Engineer: The target is a bacterial DUF5659 domain-containing protein: MKKENFKEITDKDLMVFLVAKGLKIVKIKKDPERNRSLVYFNDTAELENAVLAYTNKEEINYGDYIAAEKRVKTLLSMQKMN

The starting antibody Fv is: VH: QVQLVQSGAEVKKPGASVKVSCKASGYTFTSYYMHWVRQAPGQGLEWIGYILPAEGLAYYNQKFKNRVTMTRDTSTSTAYMELSRLRSEDTAVYYCARELIGDYPFDEVLDIWGQGTTLTVSS VL: DIQMTQSPSSLSASVGDRVTITCKASQSIRNNGVNYLNWYQQKPGKAPKLLIYAASKLDSGVPSRFSGSGSGTDFTLTISPVQAEDFATYYCQQARNNPLTFGAGTKLELK

Computed backbone of the complex, before any changes:
């Protein structure tokens, strides 16, 4: 399902890149069919530009990327079923 | 039992701010989105936004984006909503409500509600 | 924004009656076979209480005299037979798009 103003991102490396570029995750839901998390960002021009930067393999600060990776891993682990 | 208990009634003047609390018990606070919804006297329900307590991830109705802040304290299992630059039109009962964990993304089913916090904004 | 129109705004009924309340969305709230519509009951001075989600699924503990139906833009809440405790205001709510929006409510009164 797609909310009108949200863009679904399933590629974990892209998720980390977007967070490292300063974009905010706006919702996380579990995909029951694939047993994985669905992550959403605001569907904006800023998002489109960051996705293009990722696709074009733009350079990114290593420290920013590592911090973002840790945050994304933590967020995804908190969506586990209890 | 699952329960949401809200802070008491507030009386404010225009231009002030209010911070309403919502204490959760009986479930894993960090795993469920918390929504805020308000109801003006004699009116229907108006959605304000939600927060995921685990990270403080929040999303606001654009109507309120510049005036509302949602936060939480995971150590006390308490969600907060702060509304600033109050006006008389903000007079309402403010509810916190838990989002049910459903089978579908964004089905946003509000299964447990707090008792409400009455805010009166008057000169 | 998706506008939710409820009708009637109020109605009177006796205990034992069959009551039908409608809710219409300004655009389809169905996606991938799911209707993103919820129904709530609210009594004076109380918070809303969830009755039905996904148009037709009863929340745990909700009596089977409540049922929901409909698809796309047109939805119905049915109460049959009405009991004394059912006199309240009923709201529909869509979850298809942000902002989440509610109908204006339907007040069910004792005749």
């Amino acid at each position: 399902m797609k909310k009108e103003n949200f863009k679904e991102i399933t590629d974990k490396d892209l998720m980390v890149f977007l967070v490292a570029k300063g974009l905010k995750i706006v919702k996380i839901k579990k995909d029951p069919e694939r047993n994985r998390s669905l992550v959403y960002f605001n569907d904006t021009a800023e998002l489109e530009n960051a996705v293009l930067a990722y696709t074009n393999k733009e350079e990114i600060n290593y420290g920013d990327y590592i911090a973002a990776e840790k945050r994304v891993k933590t967020l995804l682990s908190m969506q586990k079923m209890n | 039992q699952v329960q949401l208990v809200q802070s008491g009634a507030e009386v404010k003047k225009p231009g002030a701010s209010v911070k309403v609390s919502c204490k959760a018990s009986g479930y894993t606070f960090t795993s469920y989105y918390m929504h805020w919804v308000r109801q003006a006297p004699g009116q229907g329900l108006e959605w304000i936004g939600y927060i995921l307590p685990a990270e403080g991830l929040a999303y606001y109705n654009q109507k309120f984006k510049n005036r509302v802040t949602m936060t939480r304290d995971t150590s006390t299992s308490t969600a907060y909503m702060e509304l600033s630059r109050l006006r008389s039109e903000d007079t309402a009962v403010y509810y916190c409500a838990r989002e049910l964990i459903g089978d579908y993304p964004f089905d946003e089913v509000l299964d447990i509600w707090g008792q409400g916090t009455t805010l009166t904004v008057s000169s | 924004d998706i506008q939710m129109t409820q009708s009637p705004s109020s109605l009177s009924a006796s205990v034992g009656d069959r009551v039908t309340i409608t809710c219409k969305a300004s655009q389809s709230i169905r996606n991938n076979g799911v209707n993103y519509l919820n129904w709530y009951q609210q009594k004076p001075g109380k918070a809303p209480k969830l009755l039905i989600y996904a148009a037709s699924k009863l929340d745990s503990g909700v009596p089977s005299r409540f049922s929901g139906s409909g698809s796309g833009t047109d939805f119905t809440l049915t109460i049959s037979p009405v009991q004394a405790e059912d006199f309240a205001t009923y709201y529909c709510q869509q979850a298809r798009n942000n902002p989440l929006t509610f109908g204006a409510g339907t007040k069910l009164e004792l005749k």

Analyst: All structures and binding outcomes here are computational estimates, and none has been measured.

Engineer: Numbering each chain sequentially, does VH L57K in CDR-H2 with VL R96S in CDR-L3 mature affinity?

Analyst: The starting design has no reliable pose, so neither old residue has assignable contacts. The pair erodes predicted affinity. The variant also lacks a reliable pose, and neither mutation can be blamed alone.

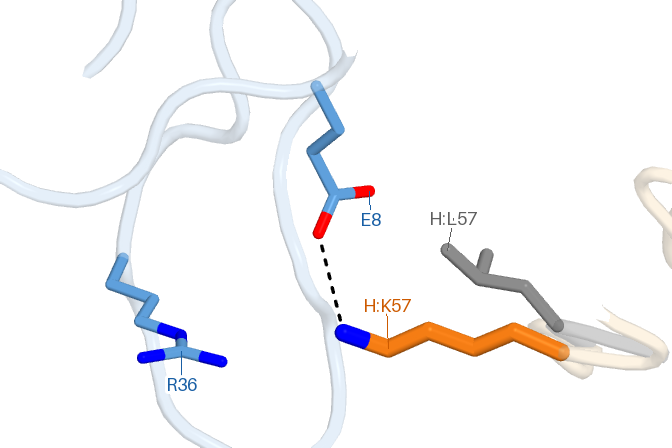
VH L57K near target E8 and R36, with the old side chain overlaid in gray, the new one in orange and target residues in blue. Here and below, any dashes link polar atoms that lie close in one sampled model; the text goes by what most predictions agree on, which may be fewer bonds.

Engineer: Would ordering VH E99Q, in CDR-H3, give me a better binder?

Analyst: No, a worse one is predicted. Glutamine keeps the size and removes the negative charge, which may matter against this lysine-rich target, but neither pose is dependable.

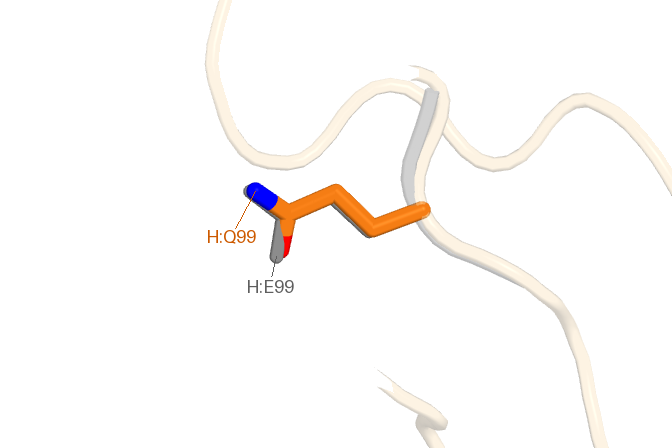
VH E99Q, with no target residue close enough to draw.

Engineer: Is VH Y33W, in CDR-H1, favourable for binding?

Analyst: No, it is modelled as unfavourable. Tryptophan enlarges the ring and drops the hydroxyl; with the placement uncertain, I cannot say whether either is the cause.

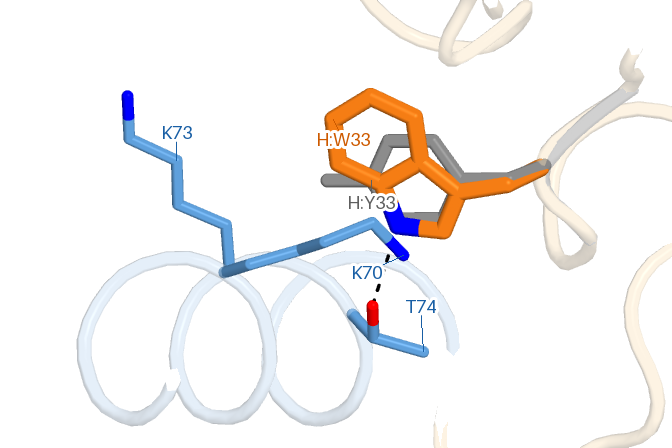
VH Y33W with target K70, K73 and T74.

Engineer: Explain what VH Y50D, in CDR-H2, does to binding.

Analyst: It impairs predicted binding, and the pose stays unresolved. A short acid seems a poor substitute for this aromatic ring, despite the target's many lysines.

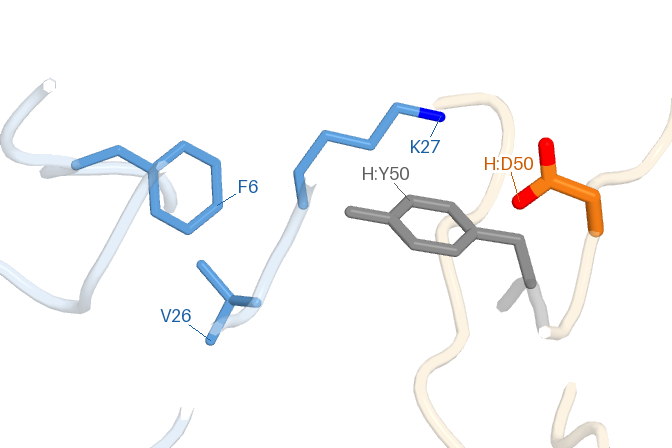
VH Y50D with target F6, V26 and K27.

Engineer: Would VH L57V with VL R96W count as affinity maturation?

Analyst: No, computed affinity erodes. One mutation shortens a hydrophobic side chain and the other trades a positive charge for a bulky ring, but no trustworthy contacts explain the loss.

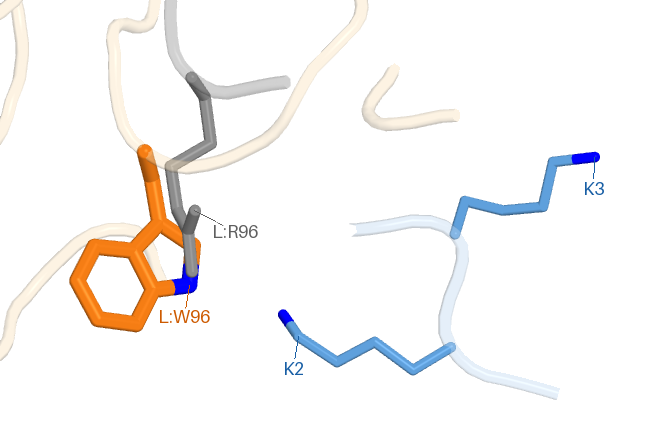
VL R96W with target K2 and K3.

Engineer: Would VH L57S alone give me a better binder than I have now?

Analyst: No, expect a worse one, again without a settled pose. Leucine's hydrophobic bulk may be useful, which would also fit the paired variants carrying lysine or valine there.

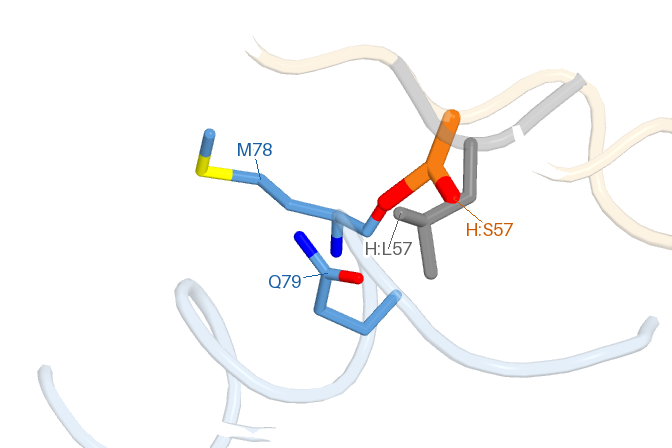
VH L57S with target M78 and Q79.

Engineer: Is VH S31I/E108Q, spanning CDR-H1 and CDR-H3, a favourable change?

Analyst: No, the prediction is unfavourable. It adds hydrophobic bulk to one loop and removes a charge from the other, and the uncertain pose cannot separate their effects.

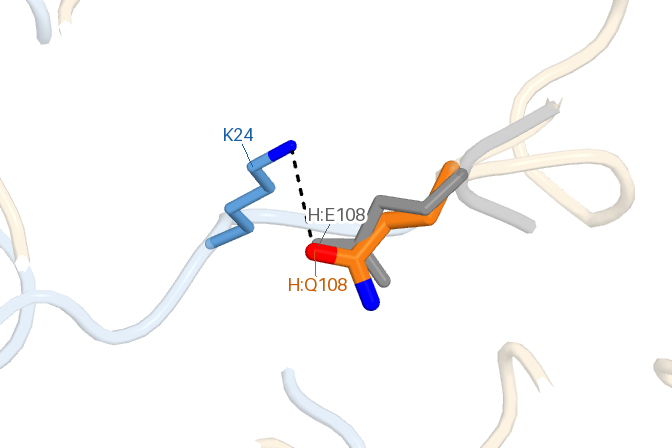
VH E108Q with target K24.

Engineer: What does VL A95G, in CDR-L3, do to binding?

Analyst: It impairs modelled binding. Glycine may loosen the loop, though there are no reliable contacts to support that.

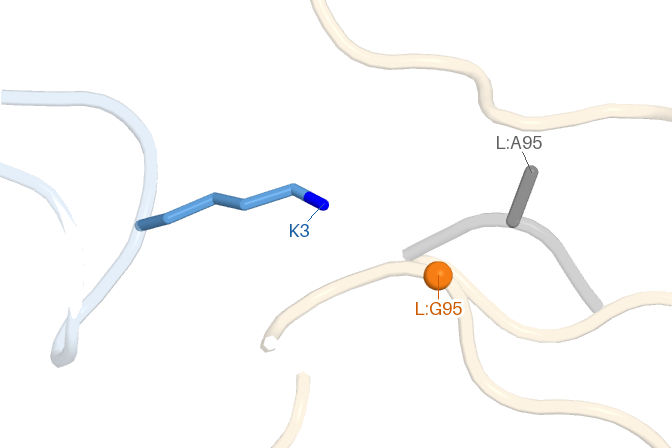
VL A95G with target K3.

Engineer: Is VH Y50W an affinity-maturing mutation?

Analyst: No, predicted affinity falls, so the starting design remains the template. The pose is still doubtful, but losses with both aspartate and tryptophan suggest that tyrosine's particular shape or hydroxyl suits this position.

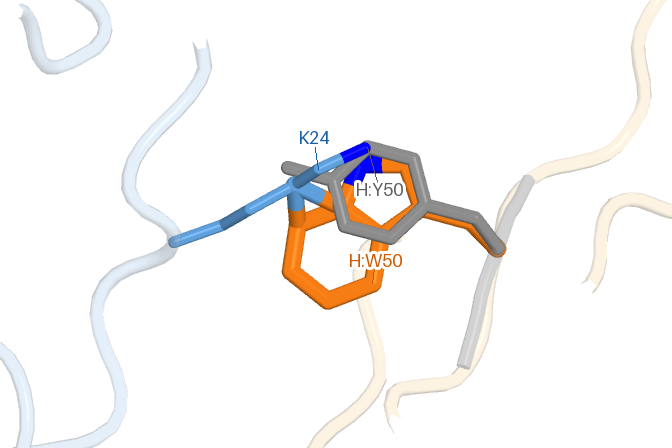
VH Y50W with target K24.

Engineer: Would ordering VH I101Q, in CDR-H3, get me a better binder?

Analyst: The isoleucine's contacts cannot be assigned. Yes, a better binder is predicted, and it becomes the template. There is now a credible pose, in which VH Q101 hydrogen-bonds to target N82. An amide probably suits this polar chain end better than a hydrocarbon does.

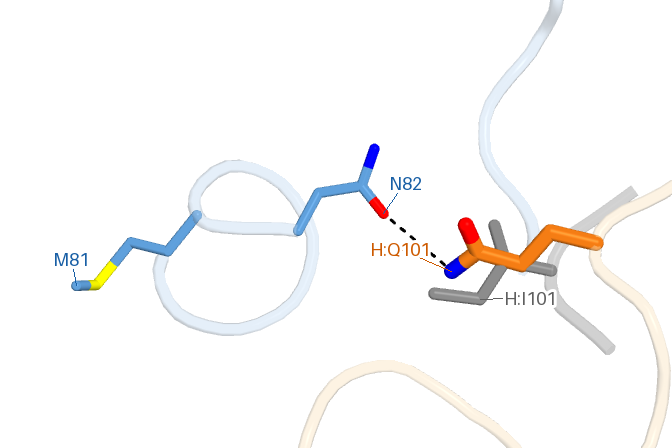
VH I101Q with target M81 and N82.

Engineer: On that template, is VL R96A favourable?

Analyst: The arginine lies against target K2 and hydrogen-bonds to its backbone. The mutation is predicted to be strongly unfavourable. The variant has no dependable pose, suggesting that arginine's reach and hydrogen-bond donors help secure the target's N-terminus.

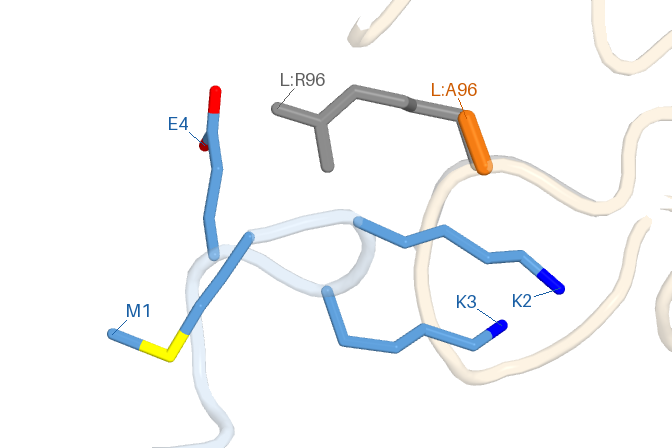
VL R96A overlaid on the template's pose, with target M1, K2, K3 and E4.

Engineer: Explain how VH Y33R affects binding.

Analyst: The tyrosine rests against target K27 and hydrogen-bonds to the backbone of target I28. Replacing it severely impairs computed binding. The pose becomes uncertain, plausibly because arginine removes a fitted ring and puts a positive charge beside a lysine. The earlier loss with tryptophan suggests that aromaticity alone is not enough.

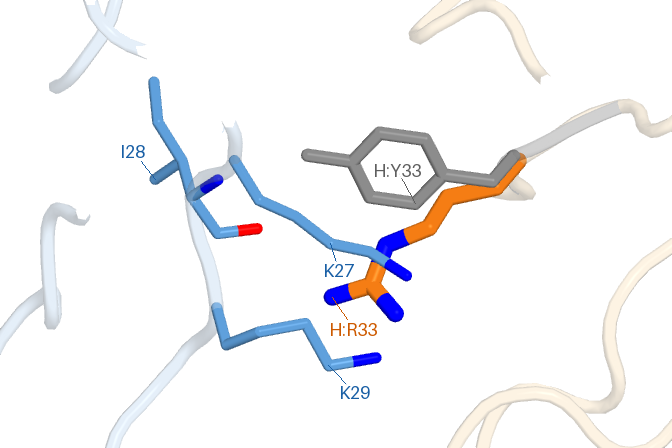
VH Y33R overlaid on the template's pose, with target K27, I28 and K29.

Engineer: Does VL N31Y, in CDR-L1, mature affinity?

Analyst: The asparagine hydrogen-bonds to the backbone of target M1. Yes, predicted affinity rises greatly, and the mutation joins VH I101Q in the template. Tyrosine keeps that bond and adds packing against target M1 and K2, while VH D107 gains a salt bridge to target K27. The ring likely gives the N-terminal residues a broader surface to rest on.

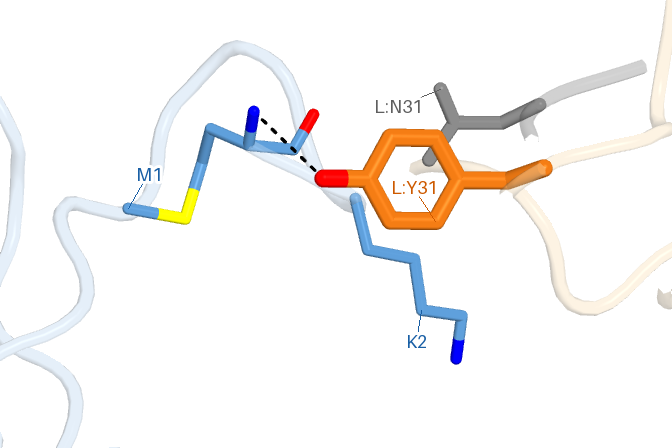
VL N31Y with target M1 and K2.

Engineer: Would VH Y59N, in CDR-H2, be a better binder to order?

Analyst: The tyrosine hydrogen-bonds to target N5 and sits against target F6 and V26. No, expect a far worse binder. Asparagine retains only the V26 contact. Elsewhere, VH Y104 loses its packing with target D31, and VL N98 with target K3. A new hydrogen bond from the VH A58 backbone to target K24 does not compensate. Asparagine is probably too short to span the patch the ring covers.

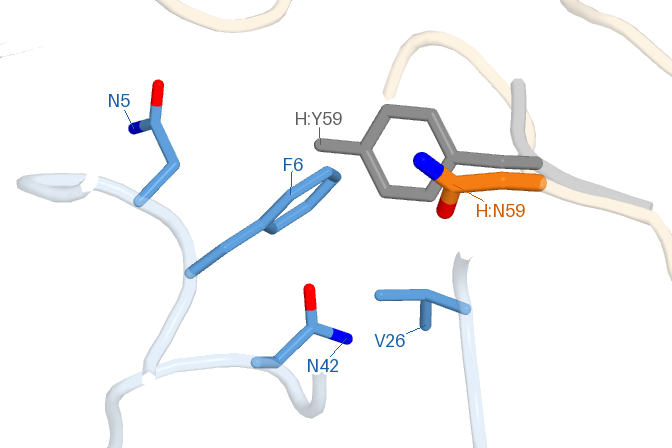
VH Y59N with target N5, F6, V26 and N42.

Engineer: Could you say whether VL R96E is favourable?

Analyst: In this template the arginine still contacts target K2 and bonds to its backbone. The charge reversal is modelled as highly unfavourable, and no reliable pose remains. Glutamate's side chain cannot donate that hydrogen bond. With alanine also losing, and serine and tryptophan losing in paired variants, arginine's geometry seems to matter more than complementing the nearby lysines.

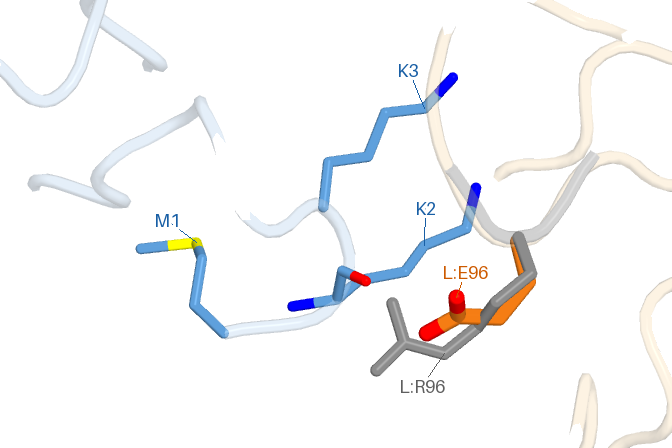
VL R96E overlaid on the template's pose, with target M1, K2 and K3.

Engineer: What does VH S31Q/D103T do to binding?

Analyst: VH S31 only grazes target M78 and Q79, while VH D103, in CDR-H3, leans on target P32. The pair sharply impairs predicted binding and leaves the pose unresolved. Glutamine might crowd the target, or threonine might reshape CDR-H3, but neither mutation is isolated.

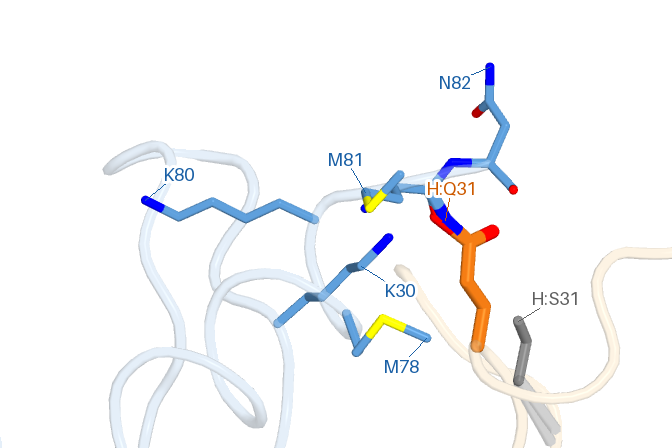
VH S31Q with target K30, M78, K80, M81 and N82.

Engineer: Would VH A54F/V109I be considered affinity-maturing?

Analyst: VH A54, in CDR-H2, touches target M78, and VH V109, in CDR-H3, has no consistent target contact. Yes, predicted affinity improves, and both mutations enter the template. VH F54 covers target T74, L75 and M78, and VH L52 gains packing against target I28 and M78. VH I109 still makes no lasting contact. The ring plausibly fills out a hydrophobic patch on the helix, though isoleucine could contribute indirectly, so the gain belongs to the pair.

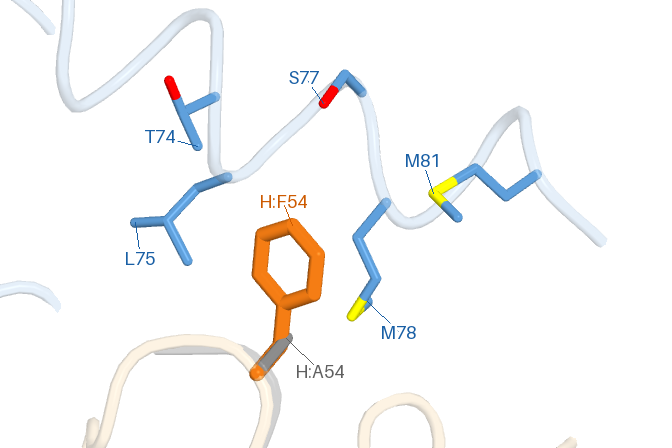
VH A54F with target T74, L75, S77, M78 and M81.

Engineer: Which design is best overall?

Analyst: The one carrying VH A54F/I101Q/V109I and VL N31Y, which has a confidently modelled interface and is predicted to bind far better than the start: VH: QVQLVQSGAEVKKPGASVKVSCKASGYTFTSYYMHWVRQAPGQGLEWIGYILPFEGLAYYNQKFKNRVTMTRDTSTSTAYMELSRLRSEDTAVYYCARELQGDYPFDEILDIWGQGTTLTVSS VL: DIQMTQSPSSLSASVGDRVTITCKASQSIRYNGVNYLNWYQQKPGKAPKLLIYAASKLDSGVPSRFSGSGSGTDFTLTISPVQAEDFATYYCQQARNNPLTFGAGTKLELK

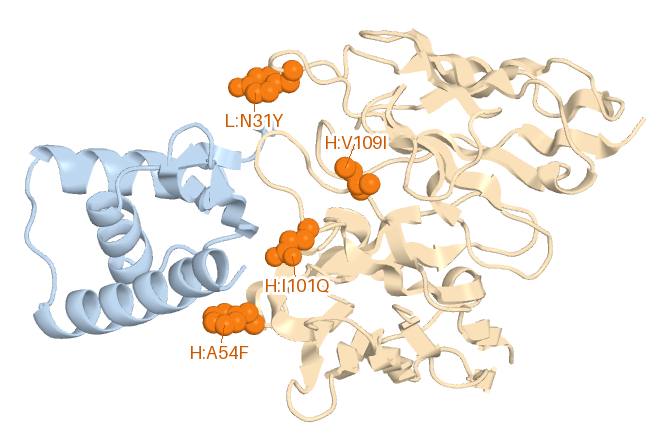
The final complex, with the target in pale blue, the binder in pale orange and side chains that differ from the start as orange spheres.

Engineer: What does this target want from a binder?

Analyst: Along the target's strands, the predictions favour tyrosines that both pack and hydrogen-bond. VH Y33 and Y50 lie against target K27 and bond to the neighbouring backbone, while VH Y59 spans target N5, F6 and V26. Acids complement the lysines: VH E99, D107 and E108 form salt bridges with target K27, with D107 also reaching target K29 and E108 target K3. VH Y104 adds packing and a backbone bond to target K30.

At the target's N-terminus, they favour an aromatic ring at VL 31 and arginine at VL 96, supported by hydrogen bonds from VL N97 and N98. At the helix, they favour hydrophobic side chains at VH 52 and 54, beside a salt bridge from VH E55 to target R71. Glutamine is preferred to isoleucine at VH 101, although its bond to target N82 is not among the final contacts.

The predictions argue against replacing the tyrosines at VH 33, 50 and 59, shrinking VH L57, neutralising VH E99 or giving up VL R96. Negative charge suits this target where it meets a lysine or arginine, but not at the cost of a side chain that already packs and hydrogen-bonds.